Researcher: The target is a STAS domain-containing protein from Betaproteobacteria.

Target sequence: MEINQDKWSFSGDYTFNEIPIHIEQLNQTSIDNPIILDFTKLKNIDTSLLSFIFEIKRKANLSNQSVKLSKIPKNLINLASLYGVEKYLK

Starting binder: MKKAVKVVASILEIFGEPELAEKAKKVETLEELREVLDERKEIYDEAVEAIEKKMKTADERGYAVLKEVKYMLEDLYEIAEGRFRKAQ

This is the structural model for those sequences.
């Protein structure tokens, strides 16, 4: 993912094989301001992206920072609904 | 106290409780804030219980999602309680 100040851009595929690299990036990133997760350029996803998004929200919560999701694709919403957690993507 | 109210209201919006979040923004006393947090606890308990039931039958990928959401809700609950304690 590309981080430009407060905007975190998700481009391309975010599936099981890609997520571990992004988890490592998250572990090395401080959240010191409100952030926006931008999914405009997102392509293929699976359930691992959903769990990663909640990891980001958890880290931000611990730093008392808000997370806003922008341009959430329908398939990501559908995955969240499948697990009954779509209301927590807001 | 004003800082605690802002944090609690933000957390209630995350729980999907915008009406309770607006009520929280209007509290003027610690007693009123305690009442809002007690209402939130009931909502939190129900949400965690529902997630835990789904975790029992989830596949590996679904379990990971549900676990992160459960931990997020637990974190938010503890953050709100901590802010109340500091405001006392």
């Amino acid at each position: 993912m590309e981080i430009n100040q407060d905007k975190w851009s998700f481009s391309g595929d975010y599936t099981f094989n890609e997520i571990p690299i992004h988890i490592e990036q998250l572990n090395q990133t401080s959240i010191d301001n409100p952030i926006i997760l931008d999914f405009t350029k997102l392509k293929n996803i699976d359930t691992s992206l959903l769990s990663f998004i909640f990891e980001i929200k958890r880290k931000a919560n611990l730093s008392n920072q808000s997370v806003k999701l922008s341009k959430i694709p329908k398939n990501l919403i559908n995955l969240a609904s499948l697990y009954g957690v779509e209301k927590y993507l807001k | 106290m004003k800082k605690a109210v802002k944090v609690v209201a933000s957390i209630l919006e995350i729980f999907g409780e915008p009406e309770l979040a607006e009520k929280a923004k209007k509290v003027e006393t610690l007693e009123e804030l305690r009442e809002v947090l007690d209402e939130r606890k009931e909502i939190y308990d129900e949400a965690v219980e529902a997630i835990e039931k789904k975790m029992k039958t989830a596949d590996e990928r679904g379990y990971a999602v549900l676990k992160e959401v459960k931990y997020m809700l637990e974190d938010l609950y503890e953050i709100a309680e901590g802010r109340f304690r500091k405001a006392q």

Modeller: Every structure and effect on binding here is computed, not measured.

Researcher: Binder R61 and L73, both in helix 4, rest against target T47 and Y88 respectively. Does R61K/L73R make the binder less effective?

Modeller: Yes, it is predicted to be far less effective, with no reliable bound structure. Putting a charge against Y88 may be costly, but the two substitutions cannot be separated. The starting binder remains the reference.

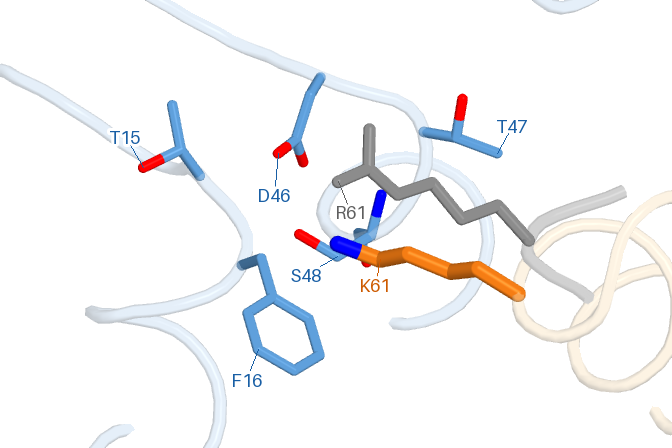
R61K (old side chain gray, new orange) is overlaid on the earlier pose beside target T15, F16, D46, T47 and S48 (blue). Here and below, any dashes link polar atoms that lie close in one sampled model; some don't hold up in repeat predictions, and the text doesn't count them.

Researcher: What happens to affinity with R61L alone, at that T47 contact?

Modeller: Predicted affinity rises. Leucine keeps T47 and also reaches target F16, whose ring probably suits a nonpolar partner. This design becomes the reference.

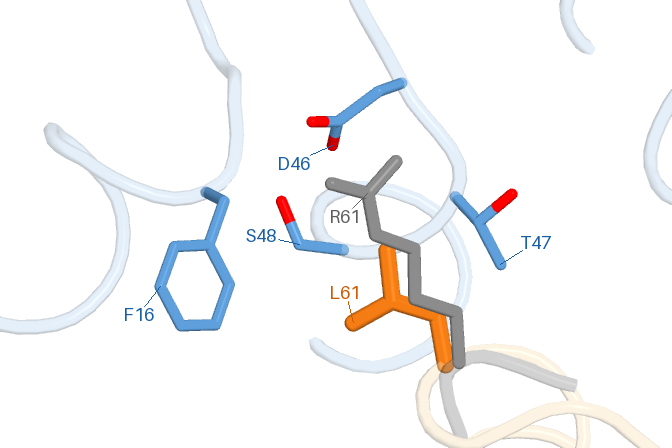
R61L is shown with target F16, D46, T47 and S48.

Researcher: Binder E68, in helix 4, forms a salt bridge with target R58 but lies against the like-charged target E55. Does E68S bind more tightly or more loosely?

Modeller: Much more loosely, in the prediction, and its placement is uncertain. The salt bridge apparently outweighs any repulsion.

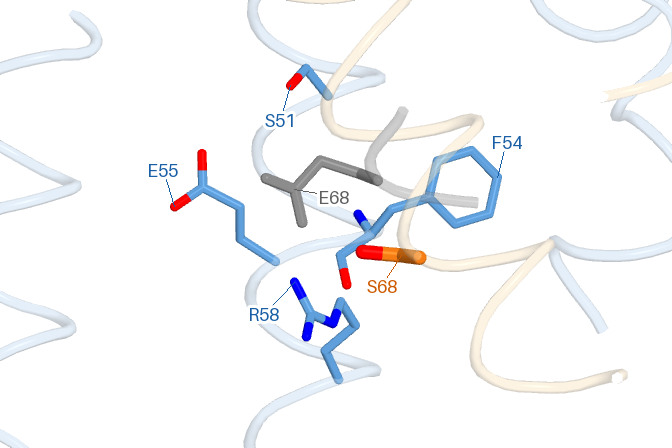
E68S is overlaid on the earlier pose near target S51, F54, E55 and R58.

Researcher: In the same helix, V69 packs against target F54, V85 and Y88, while I79 grazes target N61. Would I regret ordering V69I/I79D?

Modeller: Probably; modelled binding gets worse, with no dependable pose. Isoleucine could crowd the hydrophobic patch, or aspartate could be unwelcome near N61.

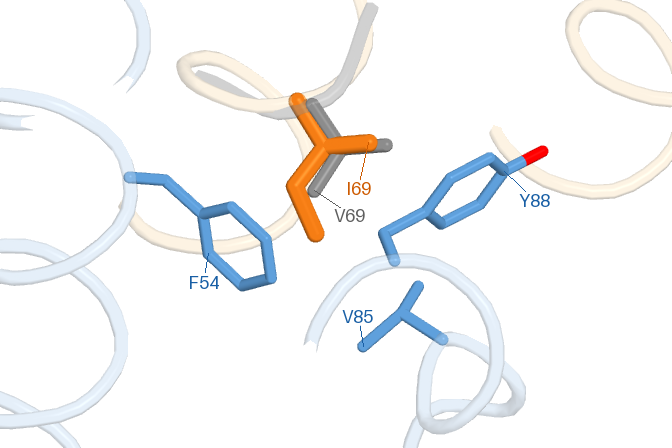
V69I is shown with target F54, V85 and Y88.

Researcher: Binder M72, also in helix 4, contacts target F54, K57, R58 and Y88. Should M72F go into affinity maturation?

Modeller: Yes; it is predicted to boost binding. The ring plausibly fits well against F54 and the long side chains of K57 and R58, though this model lacks the Y88 contact. Binder K54 and L66 now reach target Y83, binder V65 trades target F54 for T47, and binder D75 leaves target L62. The reference now carries R61L/M72F.

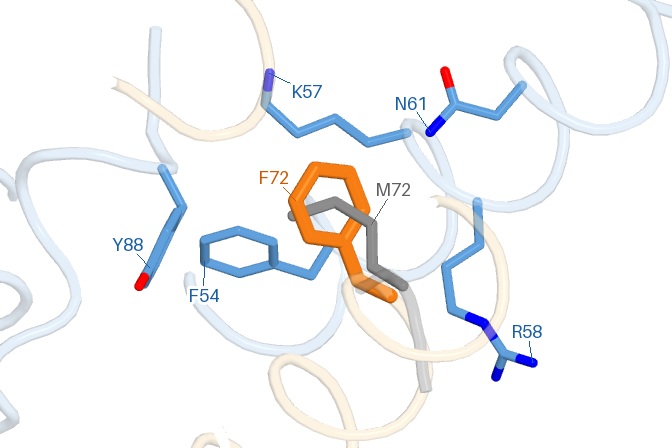
M72F is shown with target F54, K57, R58, N61 and Y88.

Researcher: In helix 3, binder A47 brushes target Y88 and binder K54 leans on target Y83. Could A47I/K54H weaken the interaction?

Modeller: Yes, the prediction is far weaker, without a trustworthy pose. Extra bulk at 47 or the loss of lysine's flexible reach could be responsible.

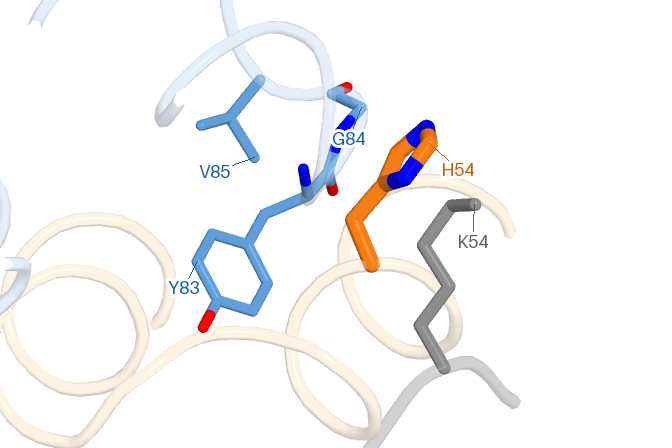
K54H is overlaid on the earlier pose near target Y83, G84 and V85.

Researcher: Binder E68 now touches target S51, F54, E55 and R58, keeping its salt bridge. Does E68S make this reference less effective?

Modeller: Yes, far less effective in the model. Serine touches S51 and hydrogen-bonds to E55, but loses F54 and R58. That again suggests glutamate's length and charge matter.

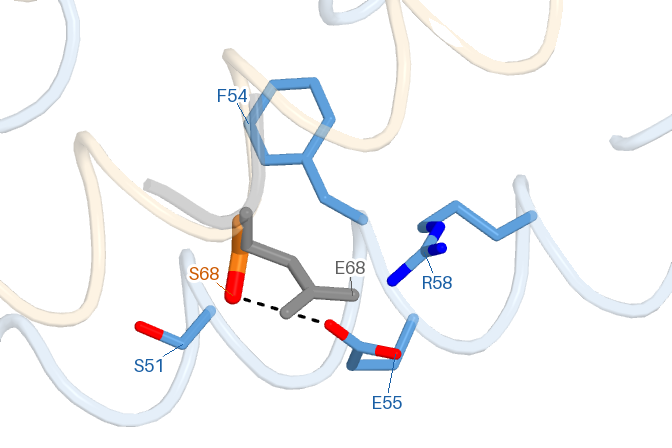
E68S is shown with target S51, F54, E55 and R58.

Researcher: Binder V69 sits against target F54, V85 and Y88, and L76, further along helix 4, against target N61. What happens to affinity with V69D/L76F?

Modeller: Predicted affinity falls sharply, and no clear pose emerges. Burying aspartate in a hydrophobic patch is a likely cause, though the larger residue at 76 may contribute.

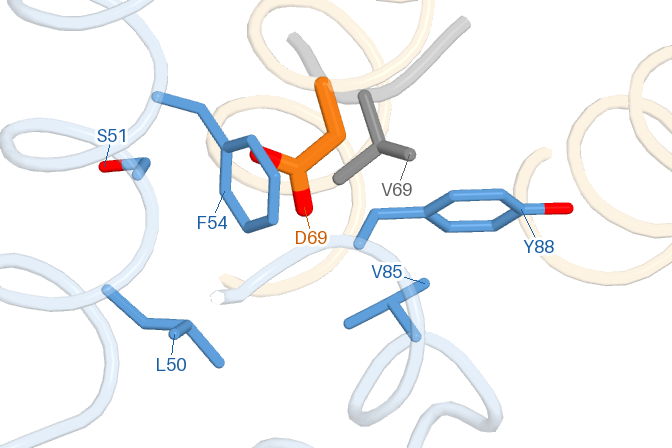
V69D is overlaid on the earlier pose near target L50, S51, F54, V85 and Y88.

Researcher: Binder L61 contacts target F16 and T47. Does reverting it with L61R give tighter or looser binding?

Modeller: Neither; it is predicted to bind about as well. Arginine swaps those contacts for a salt bridge with target D46, and binder V65 gains a backbone hydrogen bond to target S51. These may compensate, so leucine's earlier advantage seems to depend on context. The reference keeps leucine.

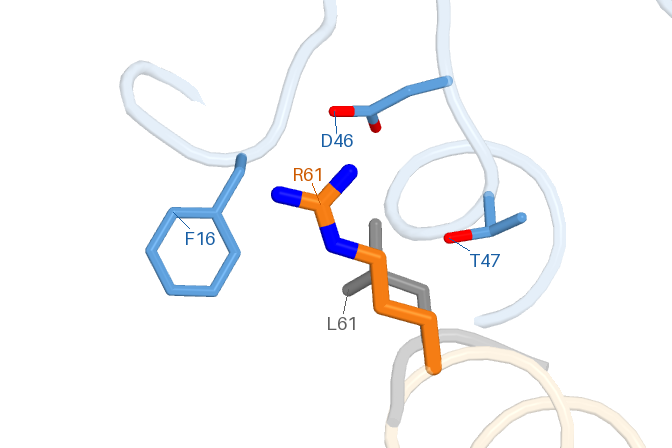
L61R is shown with target F16, D46 and T47.

Researcher: Binder L73 lies against target Y88. Would I regret ordering L73K?

Modeller: Probably; computed binding gets much worse, with no settled pose. As with the design containing L73R, this suggests the tyrosine ring needs a nonpolar neighbour.

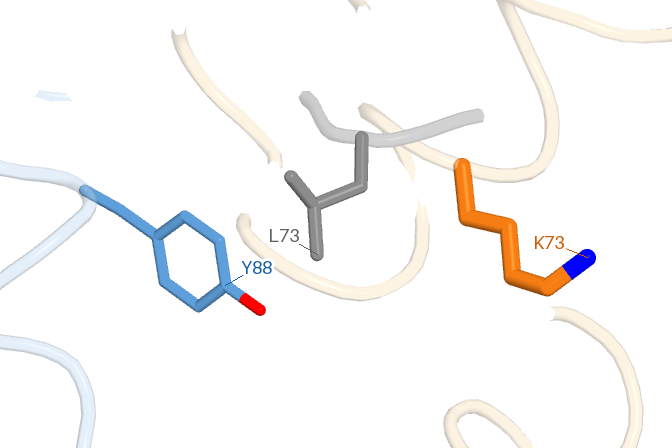
L73K is shown with target Y88.

Researcher: Binder F15, in helix 1, only skims target K87 and Y88. Should F15M go into maturation?

Modeller: Yes; the prediction favors it. Methionine skims the same residues, so contacts do not explain the gain. F15M joins the reference.

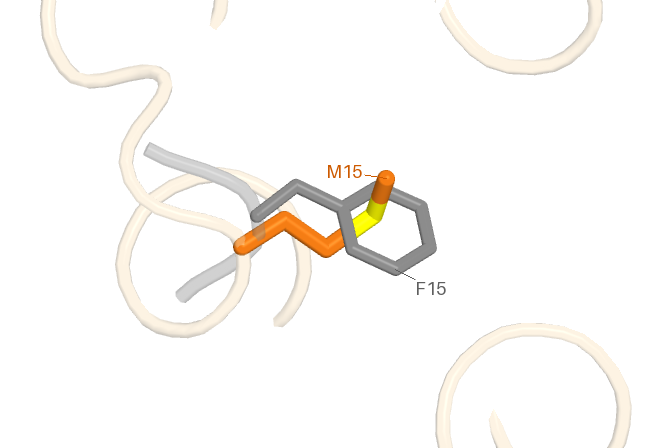
F15M is shown with no target residue close enough to draw.

Researcher: Binder A64, in helix 4, lightly touches target S51. Could A64Q weaken the interaction?

Modeller: Yes, it is expected to weaken it greatly. Glutamine adds no contact, while binder E68 loses its packing against target F54 and R58. The longer side chain may disturb its neighbour one turn away.

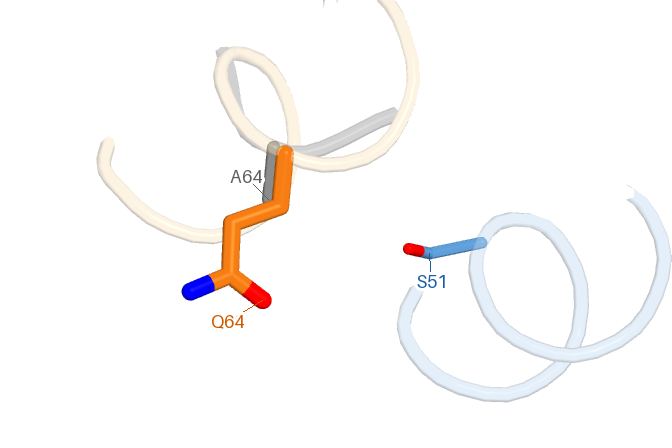
A64Q is shown with target S51.

Researcher: Binder I79 rests on target N61. Does I79N make the binder less effective?

Modeller: Yes, it is modelled as less effective. Asparagine leaves N61 and merely grazes target N64. Binder F72, which contacts target Y88 in the current reference, loses that contact. Isoleucine's nonpolar bulk may help seat the helix.

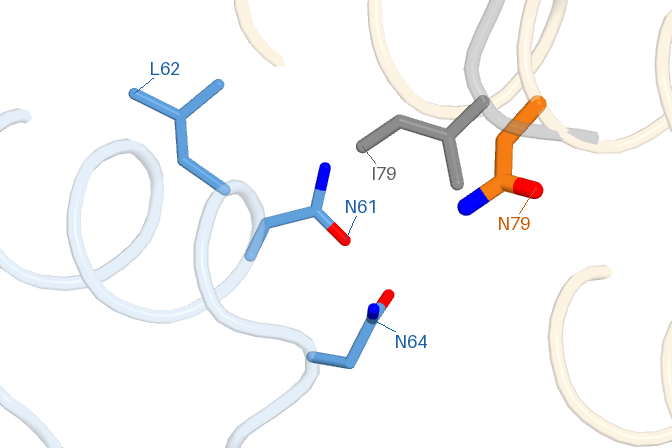
I79N is shown with target N61, L62 and N64.

Researcher: Binder V7, in helix 1, has no consistent target contact. What happens to affinity with V7I?

Modeller: Predicted affinity falls. Isoleucine makes no consistent contact either, so the interface offers no explanation.

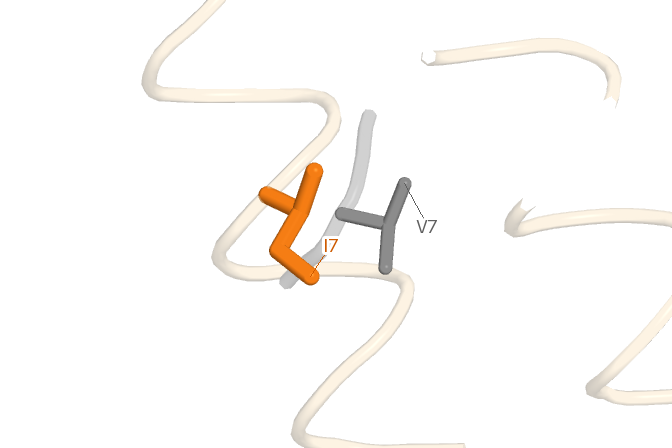
V7I is shown with no target residue close enough to draw.

Researcher: Binder L66, in helix 4, packs against target Y83. Does L66Y bind more tightly or more loosely?

Modeller: Far more loosely, according to the prediction, which cannot place it reliably. Tyrosine may be too large or too polar for this spot.

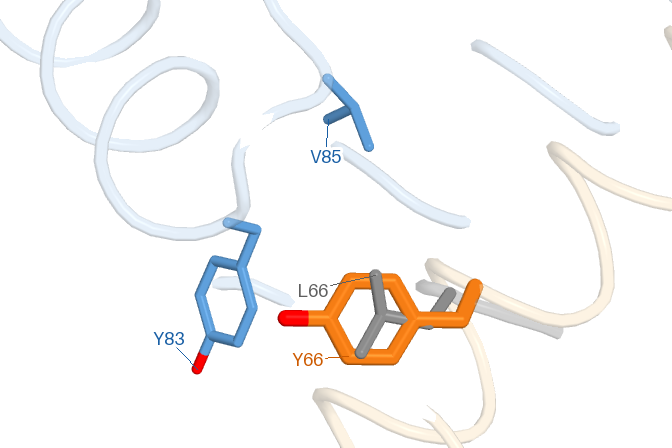
L66Y is shown with target Y83 and V85.

Researcher: Binder E17, in a loop, forms a salt bridge with target K87, and L66 still meets Y83. Would I regret ordering E17M/L66Q?

Modeller: Probably; predicted binding is much worse and the pose uncertain. Methionine cannot form the salt bridge, and glutamine makes a nonpolar contact polar. Either could matter.

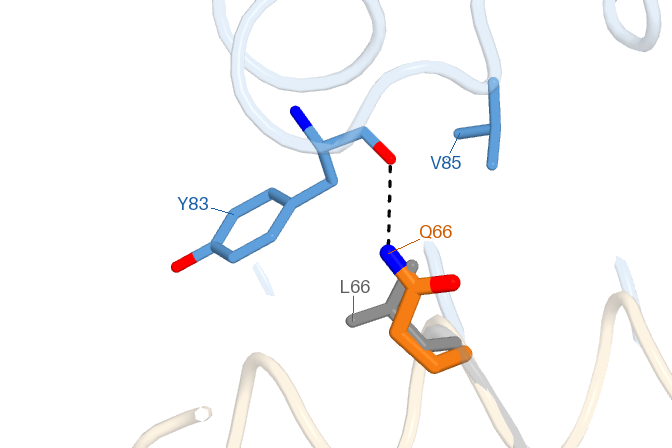
L66Q is shown with target Y83 and V85.

Researcher: Binder V69 contacts target F54, V85 and Y88, while binder R83, in helix 4, packs against and hydrogen-bonds to target N64. Should V69W/R83I go into maturation?

Modeller: No; it is predicted to undermine binding severely, leaving no credible pose. Tryptophan may overfill valine's site, and isoleucine lacks a side-chain hydrogen-bond donor. Their effects cannot be told apart.

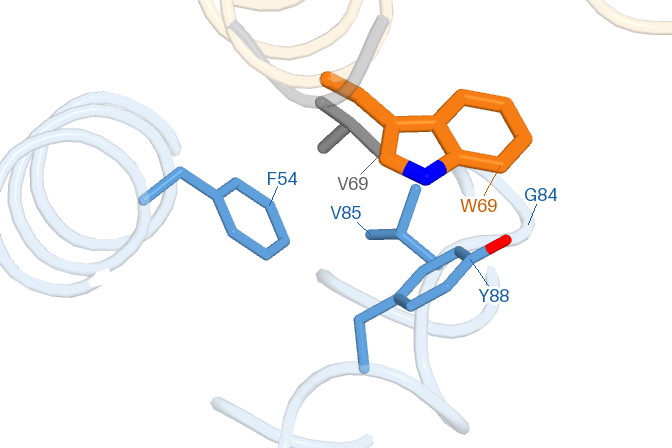
V69W is shown with target F54, G84, V85 and Y88.

Researcher: Binder F72 touches target F54, K57, R58 and Y88. Could F72Y weaken the interaction?

Modeller: Yes, the model expects it to. Tyrosine keeps the first three but loses Y88. Binder E17 also loses its salt bridge to target K87, and binder L76 leaves target N61. Accommodating the hydroxyl may shift the binder.

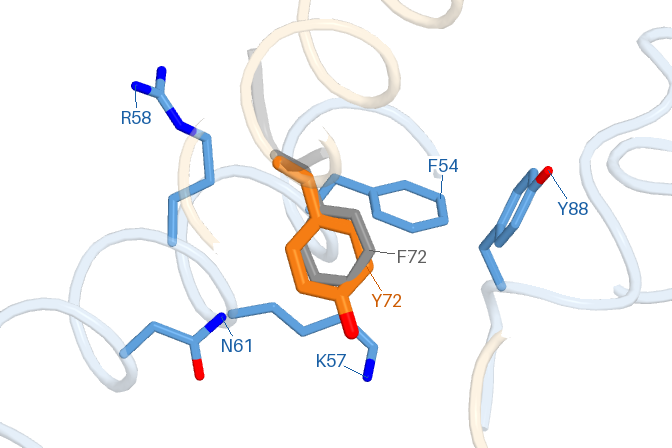
F72Y is shown with target F54, K57, R58, N61 and Y88.

Researcher: Binder S10, in helix 1, makes no lasting target contact, and binder V65, in helix 4, touches target T47, L50 and S51. Does S10M/V65A make the binder less effective?

Modeller: No, it is predicted to be more effective. Alanine gives up T47, keeps L50 and S51, and forms a backbone hydrogen bond to S51. Methionine stays off the target. A smaller residue at 65 may let the helix settle closer, or methionine may stabilize the fold, so neither gets sole credit. This becomes the reference.

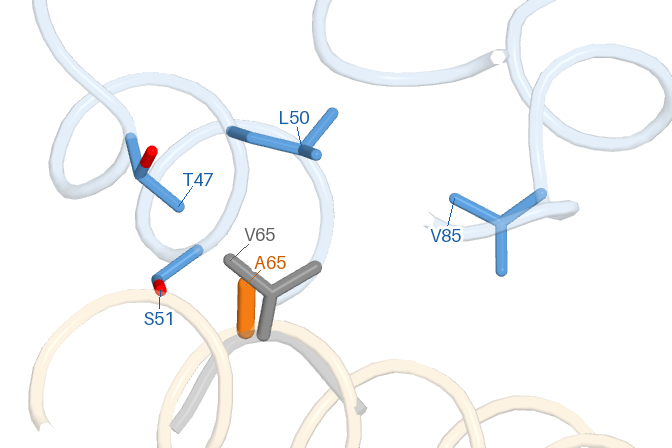
V65A is shown with target T47, L50, S51 and V85.

Researcher: Which design is best overall?

Modeller: That one, carrying S10M/F15M/R61L/V65A/M72F. It is predicted to bind far better than the start, with a confidently modelled interface.

Final binder: MKKAVKVVAMILEIMGEPELAEKAKKVETLEELREVLDERKEIYDEAVEAIEKKMKTADELGYAALKEVKYFLEDLYEIAEGRFRKAQ

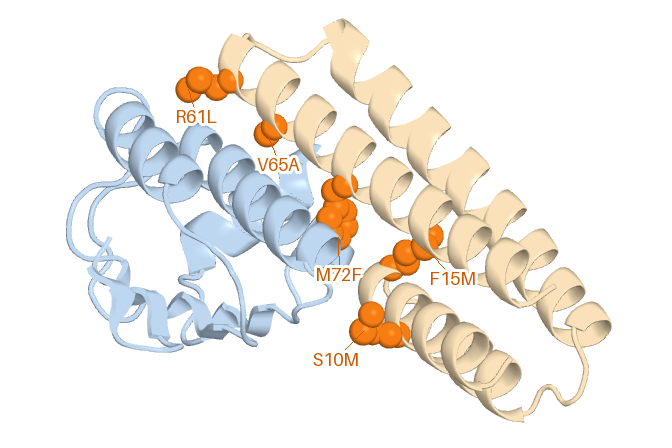
The final complex shows the target in pale blue, the binder in pale orange and the changed side chains as orange spheres.

Researcher: What does this target want from a binder?

Modeller: The predictions favor a largely nonpolar face on binder helix 4. Phenylalanine at 72 does better than methionine or tyrosine against target F54, K57, R58 and Y88. Binder V69 meets target F54, V85 and Y88, although it was only ever changed alongside another residue. Leucines at 66 and 73 suit target Y83 and Y88, and binder L76 and I79 lie by target N61. Near target S51, alanine is favored at 64 and fits at 65. Position 61 accepts leucine against target F16 and T47, or arginine paired with target D46.

Acidic binder residues complete the interface: E68 and D75 pair with target R58, and E17 with target K87. Of these, only E68 was changed alone, at a large predicted cost.

The predictions argue against shortening 68 to serine, enlarging 64 to glutamine, putting a positive charge at 73 or asparagine at 79, and using tyrosine at 66 or 72. Helix 1 also deserves care, since substitutions there shift predicted binding in both directions with little or no target contact.